# An 80-residue minibinder for an Actinacidiphila oxidoreductase

The surface covered by the binder combines exposed loops with short stretches of strand and helix, and mixes aromatic, aliphatic and charged side chains. It belongs to an oxidoreductase from Actinacidiphila, shown here as a chain that may be one domain of the enzyme. All structures and binding outcomes described here come from computation, with none measured.

Target sequence: MTILTPDLRALIESGPLTHLSTVNPDGSPQSTLIWIGLDGDDIVSAHMMLRQKVRNVQREPRVVLTFTAPATPGAMLAPYAFLHAKATVEEGGARDLLTRLGKVYVAPDYEFPLPPGEGYLLRYAVERVGGVGPWAPPM

Starting binder sequence: DDDDDEEDEELLKKWKKEAIISLVRHIVRRLKKAGFDDVEFDDKDFKLNNETGSAEVRLRVDGEIVTFIIPEHKFYGPFN

Structure prediction before any mutation:
Amino acid sequence: MTILTPDLRALIESGPLTHLSTVNPDGSPQSTLIWIGLDGDDIVSAHMMLRQKVRNVQREPRVVLTFTAPATPGAMLAPYAFLHAKATVEEGGARDLLTRLGKVYVAPDYEFPLPPGEGYLLRYAVERVGGVGPWAPPM
Amino acid sequence: DDDDDEEDEELLKKWKKEAIISLVRHIVRRLKKAGFDDVEFDDKDFKLNNETGSAEVRLRVDGEIVTFIIPEHKFYGPFN
Repeated sequence: MTILTPDLRALIESGPLTHLSTVNPDGSPQSTLIWIGLDGDDIVSAHMMLRQKVRNVQREPRVVLTFTAPATPGAMLAPYAFLHAKATVEEGGARDLLTRLGKVYVAPDYEFPLPPGEGYLLRYAVERVGGVGPWAPPM
Repeated sequence: DDDDDEEDEELLKKWKKEAIISLVRHIVRRLKKAGFDDVEFDDKDFKLNNETGSAEVRLRVDGEIVTFIIPEHKFYGPFN
């Protein structure tokens, strides 16, 4: 069963402003903004520096991704998604992913100037989807 | 004396500035392709808002000053 419905895939590929929630060593939440994309049935992100979110995922893979979609005119509530996932850190692919995502988030004909290094690729296996929109389960 | 967190933050500031300048130069190129022949940007004519993370940019287009905002998420993704 494909948990990422076509509407959700389209939203993910549109370059939504995405918050990643991870768990700090003391159990408190951390929330940060990231770029996301798709790789098959997985969501992916990449980061050029070893920041706390990467260390958090290495210790505790349970994370949440949240993002919104544009409201339709006249709607009282903008659609949004929150995705519960297991995240892993992979070697390789970070620079290629960030180059691709730069074209989505910034402009199709733009080459984002990445700093040196291999970076870190995060892969999210989505386990549960919620929110308001065609991706959400019936109320 | 060495502070790895402080060095990381200085490198981050450097890379953010370079990304902003790169993006502005891309915008200038697109304006010229669209027929705005007199477009000038001085690499010093932007500022970061430390509270929002956005960049305010000034261009000169056909003798007039144009100001616009680059939201943080357009240049922060690879670094955050």

The binder's first helix runs from target M49 and R51 to the target segment spanning V106 to P115. Its second helix and C-terminus lie against target W35, H47, M48 and their neighbours. Each candidate makes one or more replacements in the incumbent, the best binder so far, and is compared with it.

1. G77A gives a predicted gain. Glycine in the binder's second helix only grazes target W35, A46 and H47, whereas alanine packs against target I34 and W35. The added methyl probably fills a small nonpolar space, and alanine also suits a helix better, although nearby contacts rearrange too. This candidate becomes the incumbent.

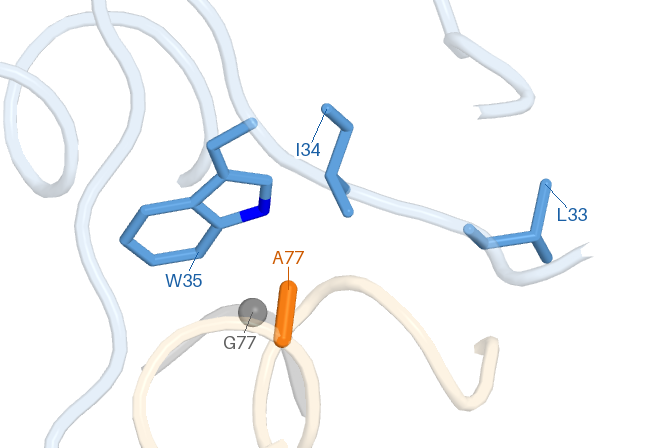
G77A beside target L33, I34 and W35, with the old side chain gray, the new one orange and target residues blue. Only one of the repeated predictions is pictured each time, with dashes for its possible hydrogen bonds; some don't hold up in repeat predictions, and the text doesn't count them.

2. Together, L23I, H73N and P78D bring a large predicted loss. Binder P78 rests against target W35, L98 and F112; aspartate gives these up for polar bonds to target H47, M48 and K53, and the binder shifts. I23 loses a backbone hydrogen bond to target Y110, while N73 keeps the histidine's contacts. Putting a charge at a hydrophobic site is a plausible cause, though it is not tested separately.

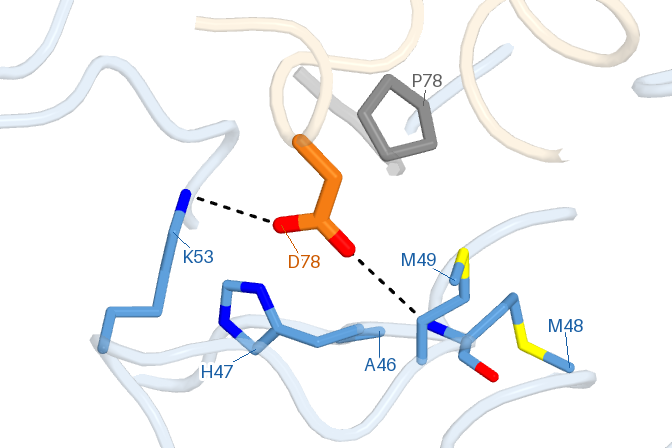
P78D near target H47, M48 and K53, with the old binder overlaid on the new pose.

3. With R30A, predicted binding is essentially unchanged. The arginine in the binder's first helix forms a salt bridge with target D109, and alanine makes no lasting contact. The ion pair seems to contribute little, as is common where water competes for the charges. The incumbent stays.

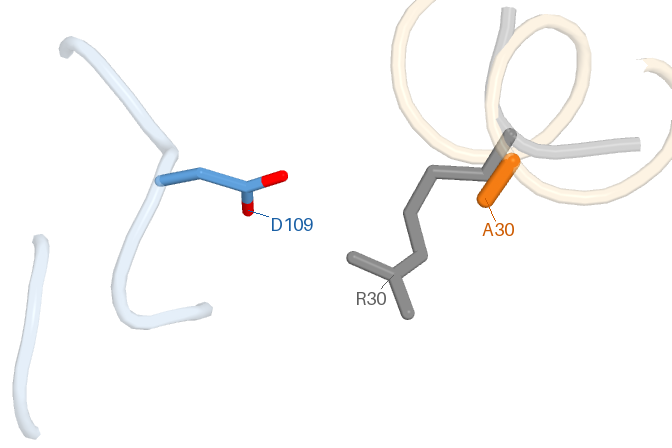
R30A opposite target D109.

4. N80D yields neither a predicted gain nor a loss. The binder's terminal asparagine hydrogen-bonds to target R51 and, through its backbone, to target H47 and K53. Aspartate keeps only the K53 bond, but settles against target T32 and L33 and bonds to the L33 backbone as the pose shifts. One polar arrangement apparently substitutes for another, and N80 is retained.

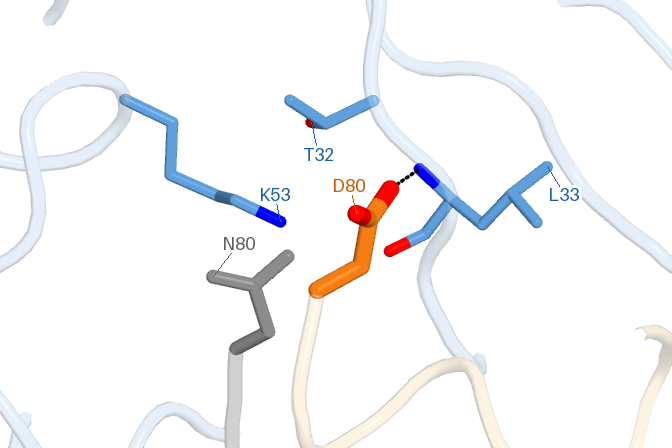
N80D among target T32, L33 and K53, with the old binder overlaid on the new pose.

5. A predicted loss follows from F79Y. Both rings pack against target F112 and P115 from the binder's second helix, and the tyrosine hydroxyl adds a hydrogen bond to the backbone of target P113. The contacts do not explain the loss, but they show that an extra hydrogen bond need not improve a design.

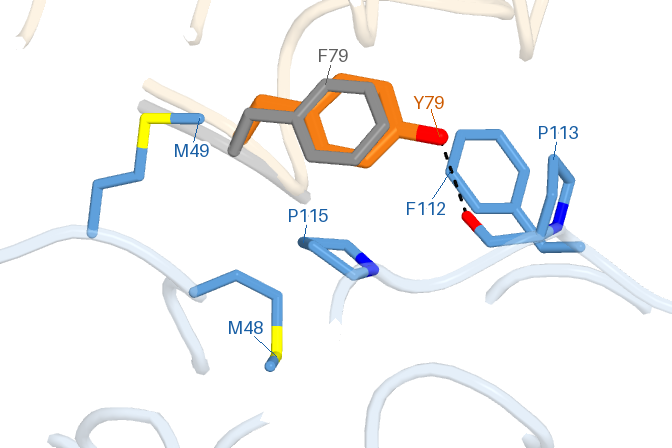
F79Y with target M48, M49, F112, P113 and P115.

6. L12A, F75V and F79Y leave the prediction about level, so none is adopted. Shortening binder L12 removes its packing on target M49, while position 75 only brushes the target with either side chain. Y79 again bonds to the target P113 backbone and now also lies against target M48 and M49. The cost of tyrosine thus appears to depend on its neighbours.

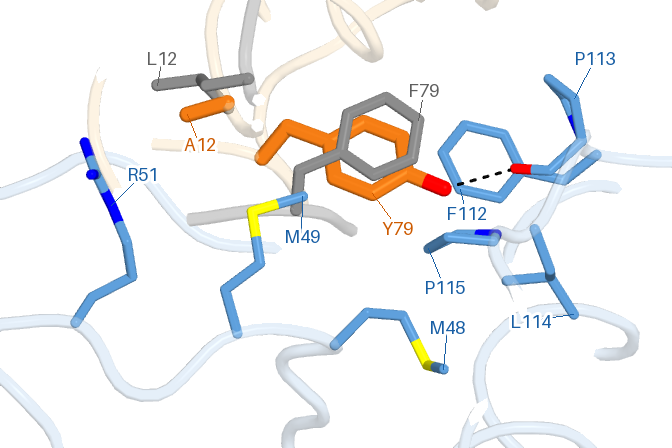
F79Y and L12A near target M48, M49, R51, F112 and P115.

7. The combination of D8E, L23I and S54L makes no appreciable predicted difference and is set aside. Binder E8 stays against target M49 but trades a salt bridge with target R51 for a hydrogen bond to the target L50 backbone. I23 holds on to target Y110 and lets go of V106, and binder position 54 makes no stable contact either way. New packing by binder W15 on target M48, L98 and F112 may offset what is lost.

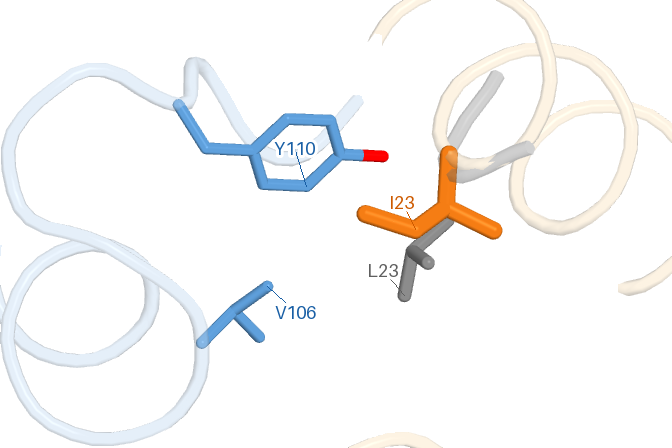
L23I beside target V106 and Y110.

8. For H73W, K74M and N80D, the predicted loss is large. Binder W73 keeps the histidine's contacts with target L17 and W35, but M74 loses the lysine's hydrogen bond to the target Y105 backbone and its packing on target V106. D80 forms a salt bridge with target R51. Because N80D alone is neutral, suspicion falls on the other two replacements or on the combination.

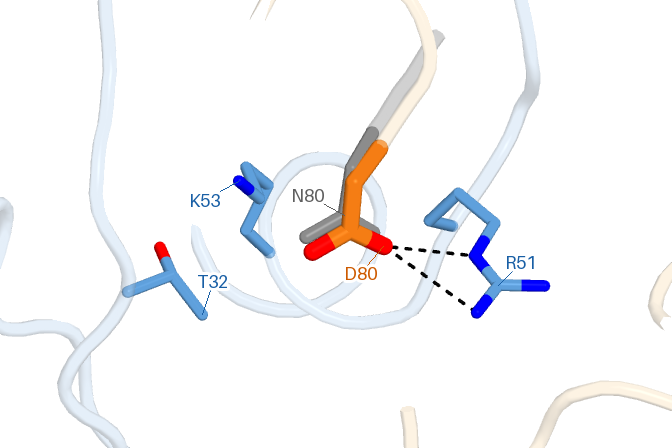
N80D with target T32, R51 and K53.

9. E18Y has no clear predicted effect. Glutamate and tyrosine at this position in the binder's first helix both make only glancing contact with target P113. The aromatic ring seems to find no surface to cover, and the incumbent keeps E18.

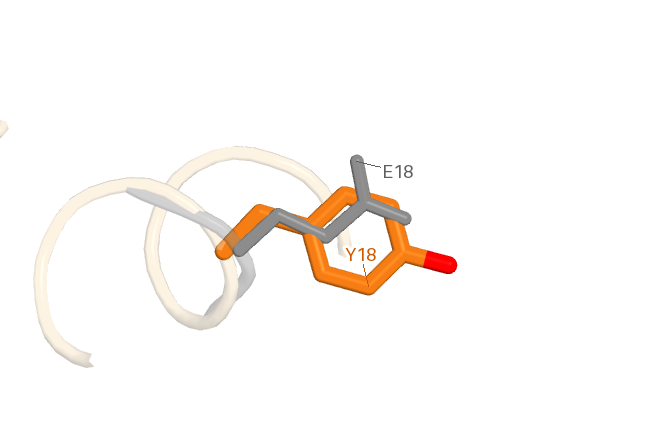
E18Y, with no target residue near enough to be drawn.

10. D2P, D8E and E9R produce a predicted gain. Binder E8 preserves the contacts with target M49 and R51, R9 gives up the glutamate's salt bridge to R51, and position 2 has no lasting contact. The unchanged binder D1 now pairs with target R51 and bonds to the target Q52 backbone. The acidic N-terminus may be better placed against this basic patch, but no single replacement can be credited. All three pass into the new incumbent.

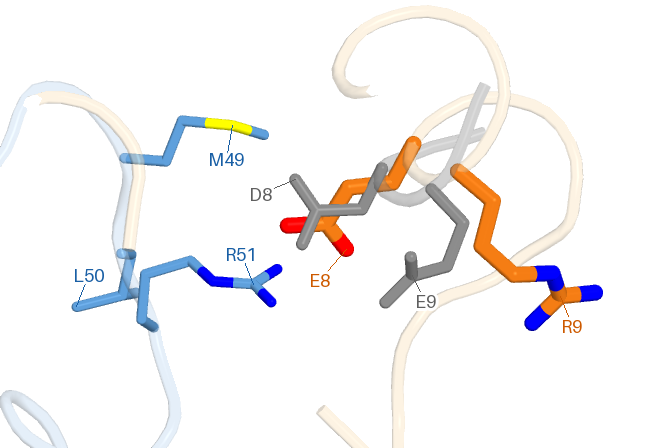
D8E and E9R near target M49, L50 and R51.

11. N80V results in a predicted loss. Valine maintains the binder's backbone hydrogen bonds to target H47 and K53, but cannot reproduce the asparagine side chain's bond to the target L33 backbone. Since aspartate is tolerated here, the site appears to prefer a small polar side chain.

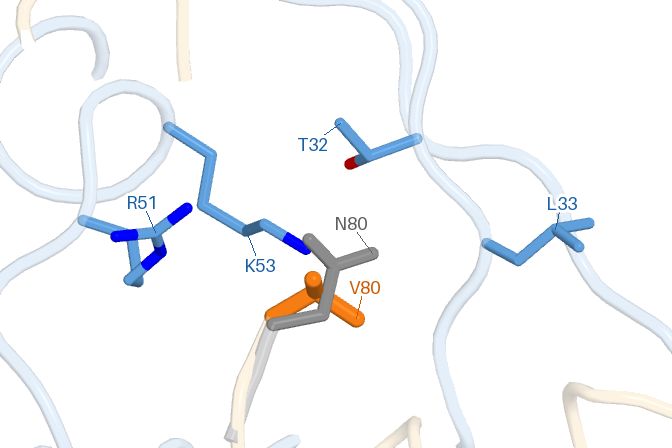
N80V among target T32, L33, R51 and K53.

12. A large predicted loss accompanies D4E, L12M and P78V. Binder E4 remains paired with target R51, and M12 touches R51 as well as target M49. V78 keeps proline's packing on target W35, L98 and F112 and its backbone bond to target M48. With so much preserved, the contacts offer little explanation; proline's constraint on the backbone may matter, but the replacements are not separated.

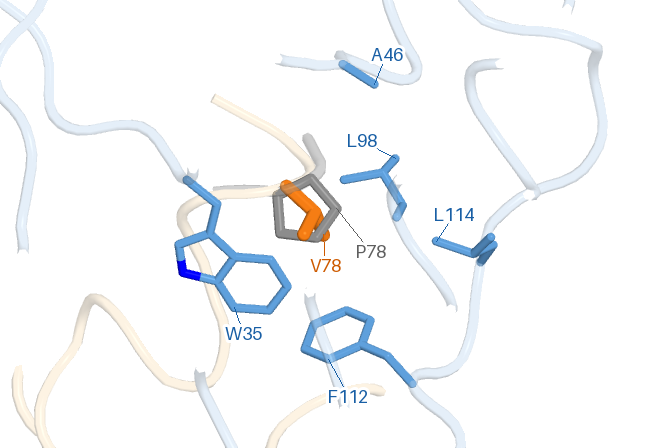
P78V against target W35, A46, L98, F112 and L114.

13. On its own, L23I registers a predicted loss. Leucine in the binder's first helix packs on target V106 and makes a backbone hydrogen bond to target Y110; isoleucine packs on both but lacks the bond. Branching close to the backbone may disturb the helix's fit. Candidate 7 carries I23 with that bond intact and no net loss, so the penalty seems to depend on context.

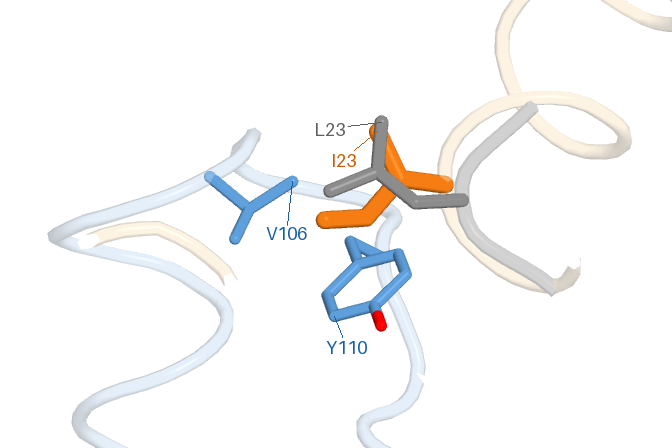
L23I next to target V106 and Y110.

14. L11E, E51D and N80V lead to a large predicted loss. Binder E11 comes to rest on target M49 while binder E8 leaves it, and binder position 51 has no steady contact before or after. V80 now loses the backbone bonds to target H47 and K53 as well as the side-chain bond to L33. The loosened C-terminus probably contributes, though the loss exceeds that of N80V alone.

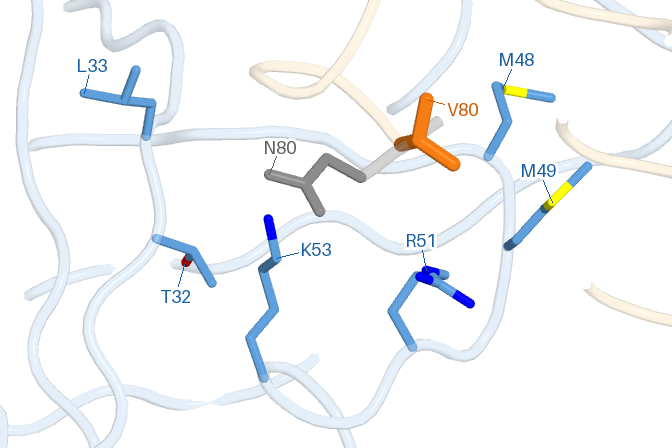
N80V with target T32, L33, M48, M49, R51 and K53.

15. The outcome of D1G, E18L and R30L is a predicted loss. Glycine removes binder D1's salt bridges to target R51 and R55 and its contacts with Q52, and binder D4 also parts from R51. The new leucines merely skim target P113 and D109. Earlier replacements at 18 and 30 are neutral, which makes the missing N-terminal aspartate the likeliest cause.

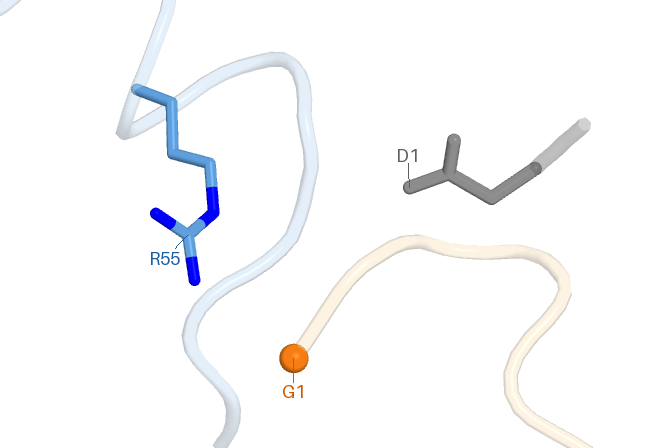
D1G near target R55, with the old binder overlaid on the new pose.

16. K74L is predicted to be neutral, and the incumbent stands. Lysine in the binder's second helix donates a hydrogen bond to the backbone of target Y105, whereas leucine packs against that residue. Nonpolar contact can apparently stand in for the polar one.

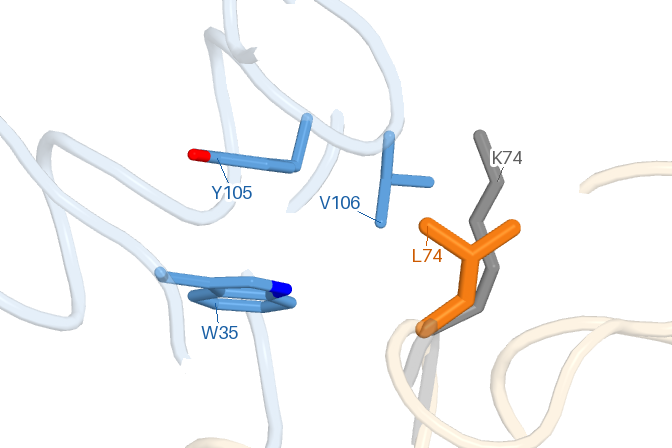
K74L beside target W35, Y105 and V106.

17. D3Y, K74L and P78A incur a large predicted loss. Binder Y3 gains packing on target Q52 and R55, and L74 makes a backbone bond to target W35 in place of lysine's bond to Y105. A78 still touches target W35 and F112 but loses L98 and the backbone bond to M48. With K74L neutral alone, removing the proline is the leading suspect, although D3Y is not excluded.

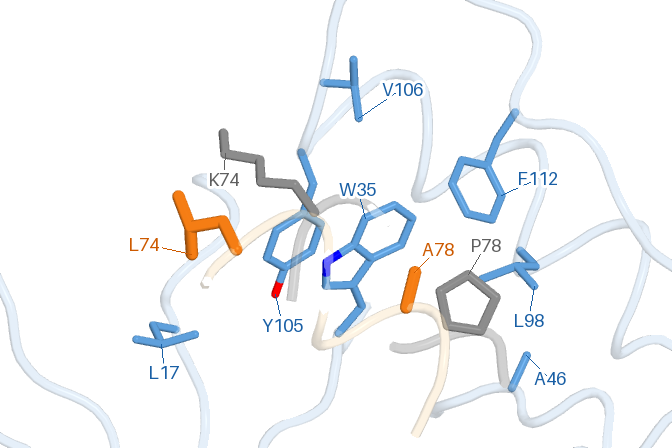
P78A and K74L near target W35, L98, Y105, V106 and F112.

18. H26N causes a large predicted loss. Histidine in the binder's first helix hydrogen-bonds to target D109 and packs on both D109 and Y110. Asparagine retains the bond and the Y110 contact but no longer packs on D109, and binder S22 loses its hydrogen bond to Y110. The imidazole ring probably supplies a fit against this loop that a smaller amide cannot match.

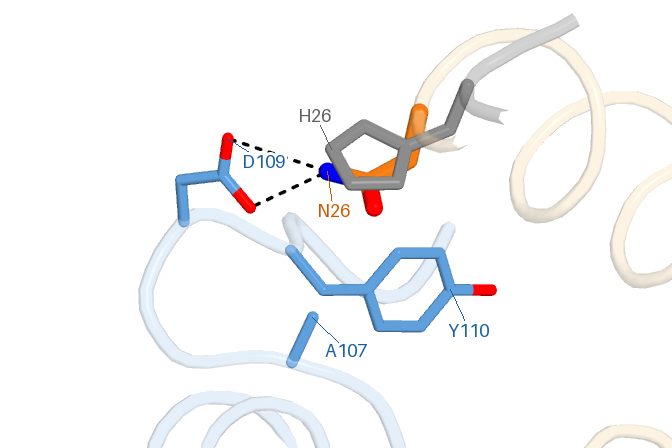
H26N with target A107, D109 and Y110.

19. With D1E, P78F and F79V comes a large predicted loss. Binder E1 holds none of the aspartate's contacts with target R51, Q52 and R55. F78 reaches target L114 and P115 but leaves W35, while V79 gives up the phenylalanine's packing on target M48, F112 and P115. Both ends of the binder are disturbed at once, so the loss cannot be apportioned.

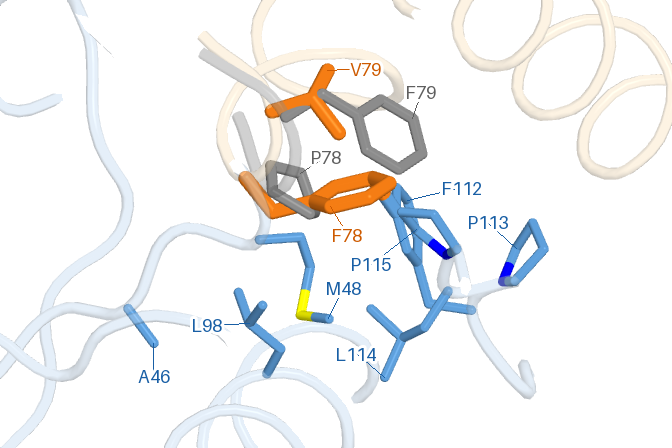
P78F and F79V among target M48, L98, F112, L114 and P115.

The best design overall is candidate 10, which carries D2P, D8E, E9R and G77A. It shows a large predicted gain over the starting binder, and its interface is modelled with confidence.

Final binder sequence: DPDDDEEERELLKKWKKEAIISLVRHIVRRLKKAGFDDVEFDDKDFKLNNETGSAEVRLRVDGEIVTFIIPEHKFYAPFN

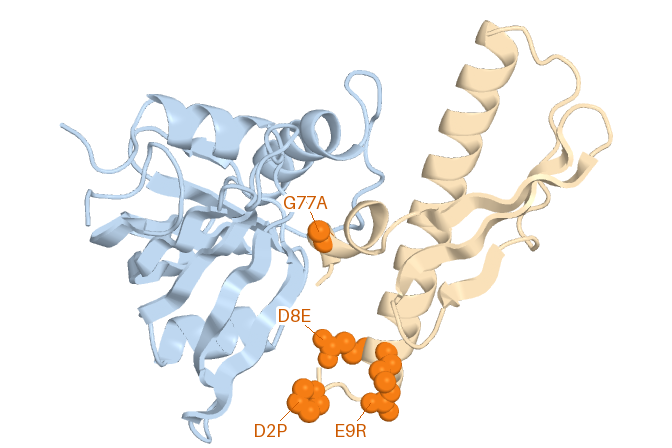
The whole final complex, with the target pale blue, the binder pale orange and side chains that differ from the start as orange spheres.

The predictions favor a closely fitted nonpolar group at the end of the binder's second helix: alanine at 77 against target W35, proline at 78 among target W35, L98 and F112, and phenylalanine at 79 over target M48, F112 and P115. Every candidate that replaces P78 suffers a large predicted loss, though each also carries other replacements. Position 80 does best with asparagine or aspartate, which can bond to the target L33 backbone.

Along the first helix, the predictions favor histidine at 26 against target D109 and Y110, and leucine at 23 beside target V106. At the N-terminus they favor acidic side chains facing target R51 and R55, with aspartate at 1 supported by D4 and E8, although this evidence comes from combined replacements. Binder positions 18, 30 and 74 each tolerate the single replacement tried there. The changes to avoid, as modelled, are removing P78 or D1, shrinking H26 to asparagine, placing valine at 80, and making the seemingly conservative L23I or F79Y on its own.